Designing a minibinder against a Sel1 repeat family protein

The target is a Sel1 repeat family protein from Chromatiaceae.

Target sequence: MKKLAMVALATSLLTGVFSPNLYANDAVGAEEKRIRSFLYTTDFDNAIGQVQRREFAEAYPNLLQFARYGEKYAQYSLGLLLVSGEGVPLDIEQGLVWMRLALEQKTSDWEKRYEAVTKNLTKEQMAALEPMYQEYKRKYGADAQNMRCASETRRGSNMRIHVCRKTLLNQEFYSVVEYAEDKPTN

Starting binder: SDSITEEELLEALAEIAEIGDEDEQEEALRELVRHARENGNIEQLIAYVSDIMYDLEDDDDDDDDEDKAIMELLNELMSLLIQRIMDDDS

This is the structural model for those sequences.
Amino acid sequence: MKKLAMVALATSLLTGVFSPNLYANDAVGAEEKRIRSFLYTTDFDNAIGQVQRREFAEAYPNLLQFARYGEKYAQYSLGLLLVSGEGVPLDIEQGLVWMRLALEQKTSDWEKRYEAVTKNLTKEQMAALEPMYQEYKRKYGADAQNMRCASETRRGSNMRIHVCRKTLLNQEFYSVVEYAEDKPTN
Amino acid sequence: SDSITEEELLEALAEIAEIGDEDEQEEALRELVRHARENGNIEQLIAYVSDIMYDLEDDDDDDDDEDKAIMELLNELMSLLIQRIMDDDS
């Protein structure tokens, strides 16, 4: 197609020498990072253990980090903490948004809890959450954080589960995206 | 402050669970919310609801009908509290 080829060529020339990141995650302040899978898993498992022991204030920094990395358990657990105000200052809107984002993994118990806690919100209150949800999905959703969500059948069971998994690169690394606006300031 | 304690909340929920009429149960829950709002204690009540939910989920035996009824009331109460905060903030 002559017109499409000329448009593509002109676009390449107008953008200069080489723009290898033109189609990458190039949001302002975004940085793709690779973390050794054993370090990633060790830190995440520690956060899960802190939640199970109800050490919520201690778990919060790691839950927030892994929620931002796309981990659905971290997003759900962080959402619950924010809605309850346990270990962190209460923030209903952010909490509901994290809980909703975690439902990219279709986890029946999580879906039931989200439905229950939002049951009495009006259409206007739910619509007010939509801009934050879309921003969080853009930054921390499964697609943004290299997560693959798929249905799987458990071995020895007819039960199917929906699981979001971080993609393992070169059998050694997990890829995450960090944003400059999310980094702590001293 | 005249805030309810977590033990008093659990006792109130046990009494509400014995009400047979669902509309009366809902009204009793709304009265808890109204009382907490008047005393400035909504956030405290949310924290207590969450603590009780964790306690009930930590018990591995969920076939108790009373525990199921209390969990349903906790879910409804949490939703009413969340709605109240979002309504007050608007």

Every structure and binding outcome here comes from computation, not from measurement.

Step 1. Problem: Binder Y54, in helix 3, lies against target R54 and F56. Binder S79, in helix 4, hydrogen bonds to the target backbone at A116, V117, K119 and N120. What follows from Y54→I with S79→V? Solution: Predicted affinity is much lower than for the starting binder, and no reliable bound structure emerges. Valine lacks serine's hydroxyl and isoleucine lacks tyrosine's flat ring, so either loss could be responsible.

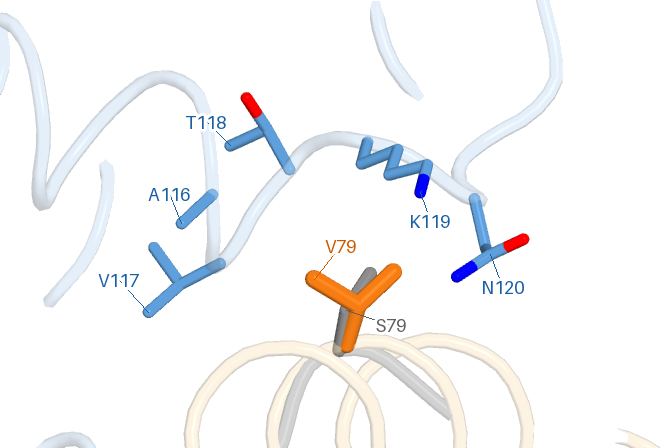
S79→V laid onto the earlier design's pose near target A116 to N120, with the old side chain gray, the new one orange and target residues blue. Dashes in these pictures mark polar contacts in a single prediction; only those that persist from model to model count as bonds in the text.

Step 2. Problem: Binder D51 sits near the like-charged target E86, while binder E57 and E76 form salt bridges with target R113 and K119. What do D51→Q, E57→M and E76→D do together? Solution: Predicted affinity is about the same, and the starting binder stays. D76 keeps the bridge to K119, Q51 only grazes E86, and M57 finds no lasting partner. Relieved repulsion may offset the lost bridge, or neither may matter much.

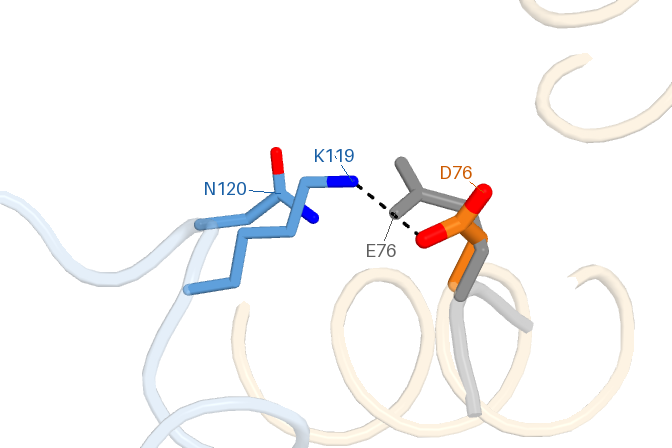
E76→D beside target K119 and N120.

Step 3. Problem: Binder M53 just brushes target R113, and binder N75 rests on target A116. How does the design fare with M53→D and N75→F? Solution: There is no real change in predicted affinity, so neither is kept. D53 forms a salt bridge with R113, and F75 lies against R113 and A116. These gains may be cancelled elsewhere, as binder S50 loses its hydrogen bond to target E86 and binder I85 leaves target L90.

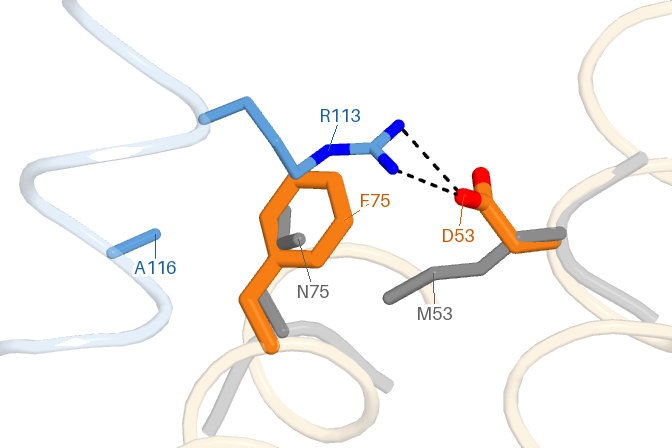
N75→F and M53→D with target R113 and A116.

Step 4. Problem: Binder A47 is at the fringe of target S84 and E86, S79 bonds to the target backbone, and Q83 rests on target N120 and L121. What comes of A47→R, S79→D and Q83→E? Solution: The variant has far lower predicted affinity and no dependable pose, and it is dropped. Acids placed against backbone carbonyls and a leucine may be costly to strip of water, though no mutation is tested alone.

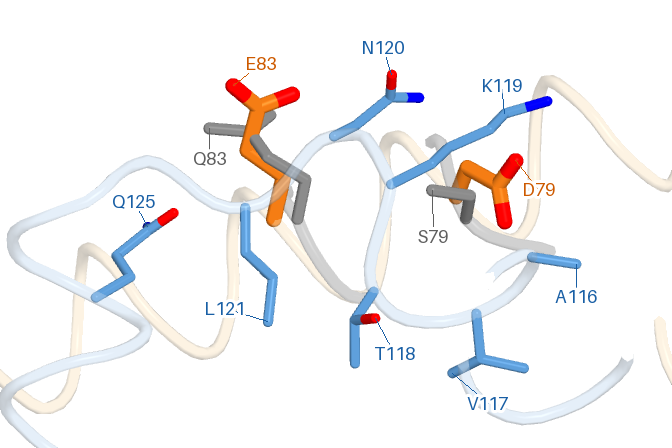
S79→D and Q83→E near target A116 to L121 and Q125.

Step 5. Problem: Binder G20 and D59 lie in loops with no lasting target contact, and E57 pairs with target R113. What is the effect of G20→E, E57→D and D59→S? Solution: Predicted affinity holds about level, and the starting binder remains. The loop positions still stay clear of the target, and the shorter D57 hardly reaches R113. Together with step 2, this suggests that the bridge from position 57 is dispensable.

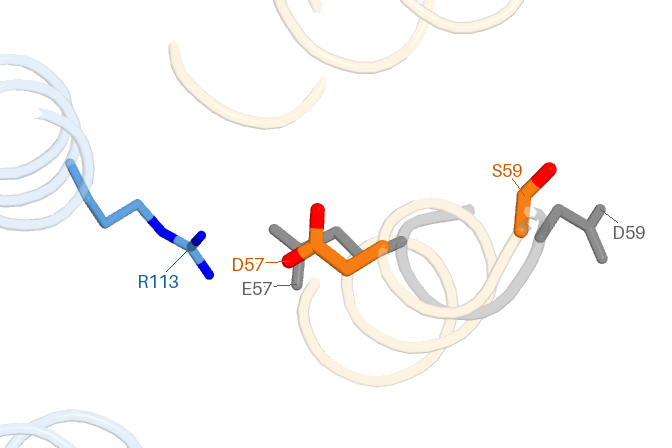
E57→D and D59→S, shown with target R113.

Step 6. Problem: Binder Y54 covers target R54 and F56, with a backbone hydrogen bond to R54. Binder Q83 meets target N120 and L121, and D87 skims target Q125. What happens with Y54→F, Q83→L and D87→L? Solution: The set is discarded, with much lower predicted affinity. F54 keeps the packing but loses the bond, L83 touches only N120, and L87 still only skims Q125. Binder M53 settles on target R113, but S79 loses its bonds to target V117 and K119, and M86 leaves target L129. The greasier surface may seat helix 4 less well.

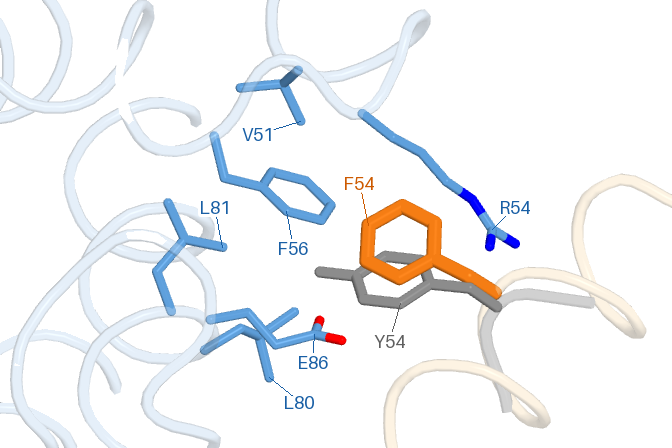
Y54→F among target V51, R54, F56, L80, L81 and E86.

Step 7. Problem: Binder D51 faces the negative charge of target E86, and N75 sits on target A116. Where do D51→H and N75→E lead? Solution: Predicted affinity is higher, and this becomes the best design so far. E75 keeps the A116 contact and adds a salt bridge with target R113. H51 lightly touches target R54 and E86, while binder S50 loses its bond to E86. A better charge match is a plausible cause. However, removing the charge at 51 in step 2 and bridging R113 from 53 in step 3 brought no net gain, so the credit remains uncertain.

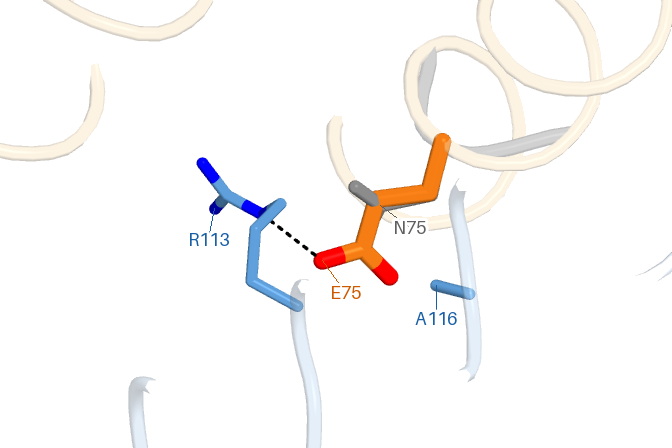
N75→E next to target R113 and A116.

Step 8. Problem: Binder I46 lies on target S84 and L90, I85 lies on target L90 and I92, and S79 bonds along the target backbone. What do I46→L, S79→D and I85→L bring? Solution: Predicted affinity is far lower than for the step 7 design, which stays. Neither leucine reaches L90, and D79 bonds to target K119 and N120 but no longer to A116 or V117. Binder E76 and L80 lose their hold on that stretch, despite new hydrogen bonds from binder S50, Q83 and D87 elsewhere. Aspartate probably fits the serine's site poorly, though the leucines may contribute.

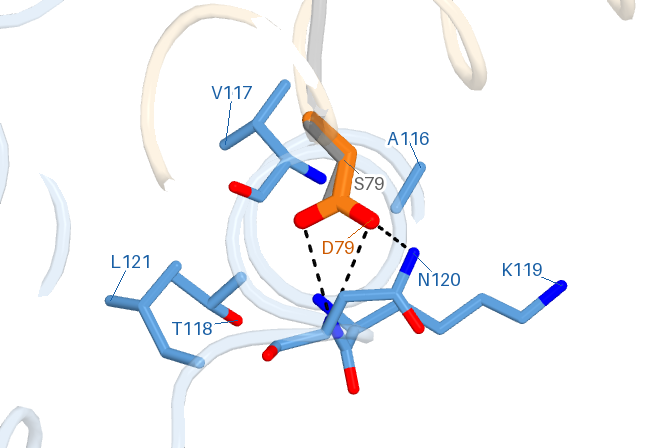
S79→D against target A116 to L121.

Step 9. Problem: Binder S79 nestles against target V117 and N120, bonding to the nearby backbone, and I85 touches target L90 and I92. How about S79→L with I85→M? Solution: No trustworthy complex is found and predicted affinity is much lower, so both are dropped. Leucine is bulkier than serine and its side chain cannot hydrogen bond, which makes it the likelier culprit, although M85 is not cleared.

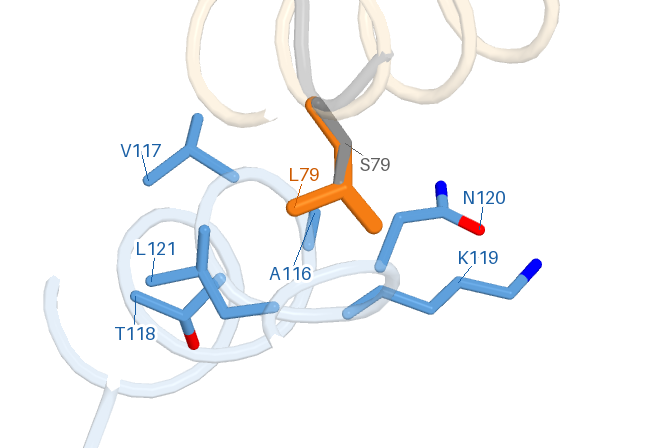
S79→L laid onto the earlier design's pose, with target A116 to L121.

Step 10. Problem: Binder I46 contacts target S84 and L90. Binder Y54 lies on target F56 and bonds through its backbone to target R54, while Q83 meets target N120, L121 and Q125. What results from I46→L, Y54→W and Q83→H? Solution: Higher predicted affinity makes this the best design so far, and all three carry forward. W54 spreads across target V51, R54, F56 and L80 and keeps the backbone bond. H83 adds hydrogen bonds to the N120 backbone and to Q125. L46 touches only S84, and binder S50 now bonds to target S84 and E86, while binder I82 and M86 lose target V117 and L129, respectively. The broader ring over a largely hydrophobic patch and the added polar bonds probably outweigh these losses, but their shares cannot be separated.

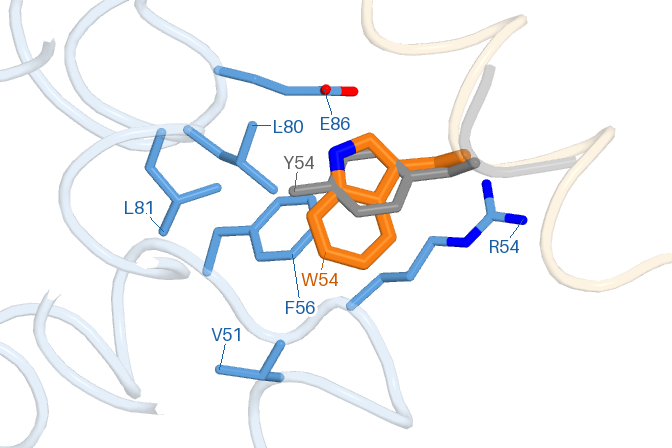
Y54→W among target V51, R54, F56, L80, L81 and E86.

Step 11. Problem: Binder D21 is in a loop with no regular target contact, A47 grazes target S84 and E86, and M86 lies on target I92, L121 and Q125. What do D21→S, A47→K and M86→L change? Solution: Predicted affinity is essentially unchanged, so the step 10 design stands. S21 stays out of contact, K47 reaches target G85, and L86 keeps methionine's partners while adding target E93. Leucine seems to fill the same hydrophobic role.

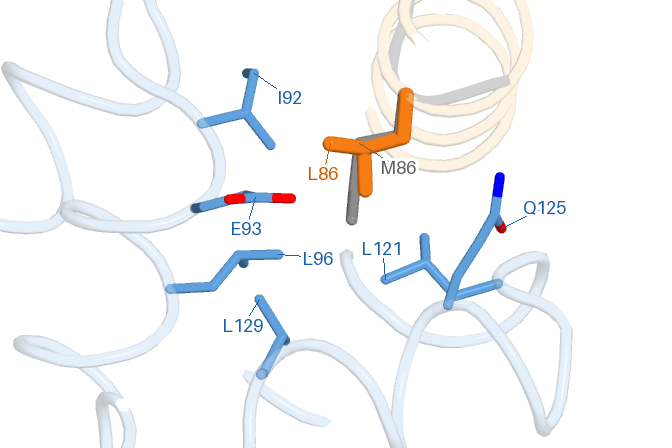
M86→L with target I92, E93, L96, L121, Q125 and L129.

Step 12. Problem: Binder W54 covers the patch around target F56, S79 bonds to the target backbone, and M86 sits on target I92, L121 and Q125. What is expected of W54→E, S79→N and M86→Y? Solution: All three are rejected, as predicted affinity is far lower and no convincing pose remains. Glutamate puts a charge on a mostly hydrophobic patch, while asparagine and tyrosine may crowd their sites. Any of these could explain the loss.

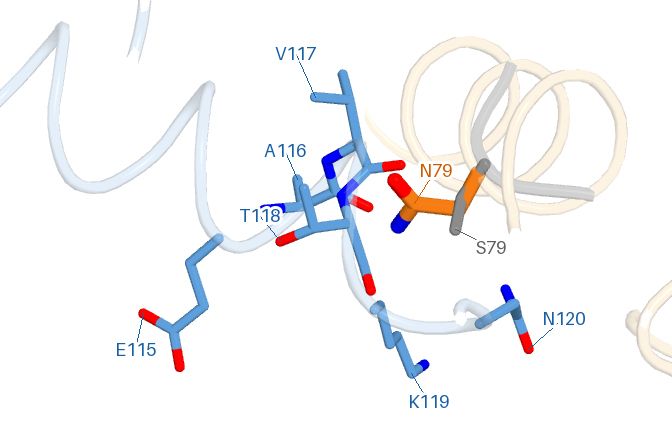
S79→N laid onto the earlier design's pose, near target E115 to N120.

Step 13. Problem: Binder D55 and D58 both form salt bridges with target R54, and I82 lies against target I92 and L121. How do D55→H, D58→K and I82→K play out? Solution: Predicted affinity is much lower, with no credible bound structure, and the set is dropped. The arginine loses its acidic partners and may face a lysine instead, while another lysine lands among hydrophobic residues. Both changes look unfavorable, but they are not tested apart.

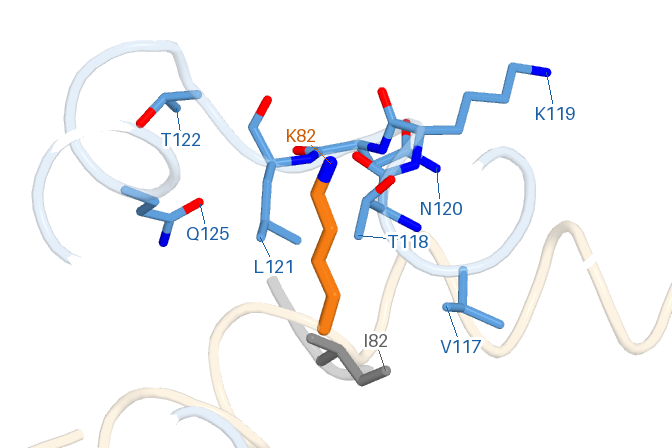
I82→K laid onto the earlier design's pose, with target V117 to T122 and Q125.

Step 14. Problem: Binder A47 borders target S84 and E86, and M86 contacts target I92, L121 and Q125. What do A47→K and M86→L do with D21 left in place? Solution: Again predicted affinity is about the same, and neither is adopted. K47 touches target G85 and L86 adds target E93, while binder S79 and H83 lose bonds to the target backbone at A116 and N120, respectively. The match with step 11 suggests that D21→S matters little.

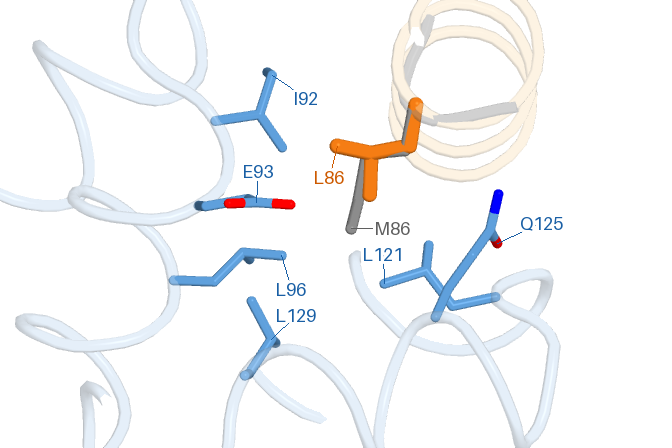
M86→L near target I92, E93, L121 and Q125.

Step 15. Problem: Binder M78 leans on target V117, and neighboring S79 bonds to the target backbone at A116, V117, K119 and N120. What follows from M78→V with S79→N? Solution: The pair gives far lower predicted affinity and is set aside. V78 still touches V117, but N79 keeps only the bond to the V117 backbone. Binder H83 gains target L121, yet it loses its bond to target N120, as does binder E76, and binder L80 comes away too. The larger amide probably pushes helix 4 off this stretch, though valine's weaker preference for helices may add to the cost.

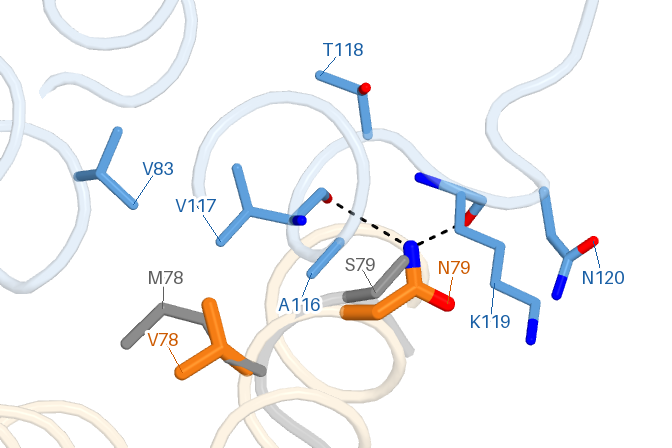
S79→N and M78→V with target V83 and A116 to N120.

Step 16. Problem: Binder E38, in helix 2, and I52, in helix 3, have no lasting target contacts, while M86 meets target I92, L121 and Q125. What comes of E38→A, I52→S and M86→L? Solution: Predicted affinity barely moves, and none is kept. A38 and S52 remain off the interface, and L86 trades Q125 for target E93. Holding on to I92 and L121 appears to be enough here.

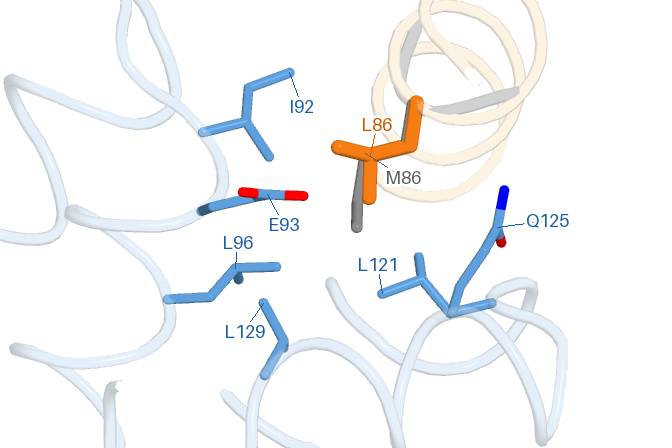
M86→L beside target I92, E93, L121 and Q125.

The best design overall comes from step 10 and carries I46→L, D51→H, Y54→W, N75→E and Q83→H. Its predicted affinity is much higher than that of the starting binder, and its interface is modelled with confidence.

Final binder: SDSITEEELLEALAEIAEIGDEDEQEEALRELVRHARENGNIEQLLAYVSHIMWDLEDDDDDDDDEDKAIMELLEELMSLLIHRIMDDDS

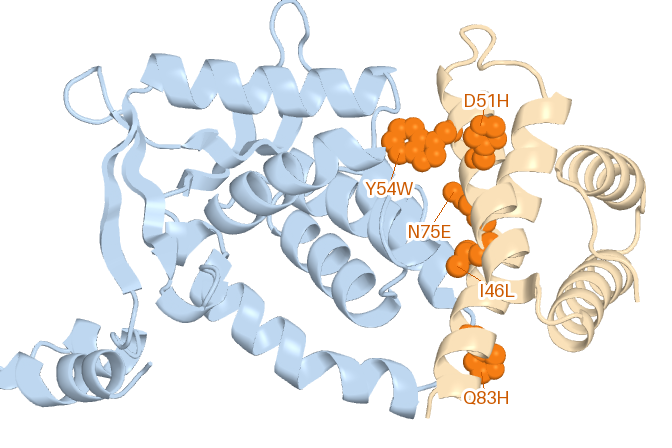
The whole final complex, with the target pale blue, the binder pale orange and the side chains that differ from the start as orange spheres.

What does this target want from a binder? On helix 4, the predictions favor a small hydroxyl side chain at 79, bonding to the target backbone between A116 and N120. Every variant that replaces this serine has much lower predicted affinity, although each carries other mutations too. Around it, they favor glutamate at 75 for target R113, an acid at 76 for target K119, and histidine at 83 for target N120 and Q125. Hydrophobic side chains at 82, 85 and 86 cover target I92 and L121, with methionine or leucine serving at 86.

On helix 3, the predictions favor a broad aromatic ring at 54, with tryptophan covering target V51, R54, F56 and L80. Acids at 55 and 58 pair with target R54, serine at 50 bonds to target S84 and E86, and the best design has histidine in place of the acid at 51. The salt bridge from 57 and the tested positions off the interface seem to matter little. The predictions argue against larger side chains at 79, losing the ring at 54, a charge at 82, and positive charge facing target R54.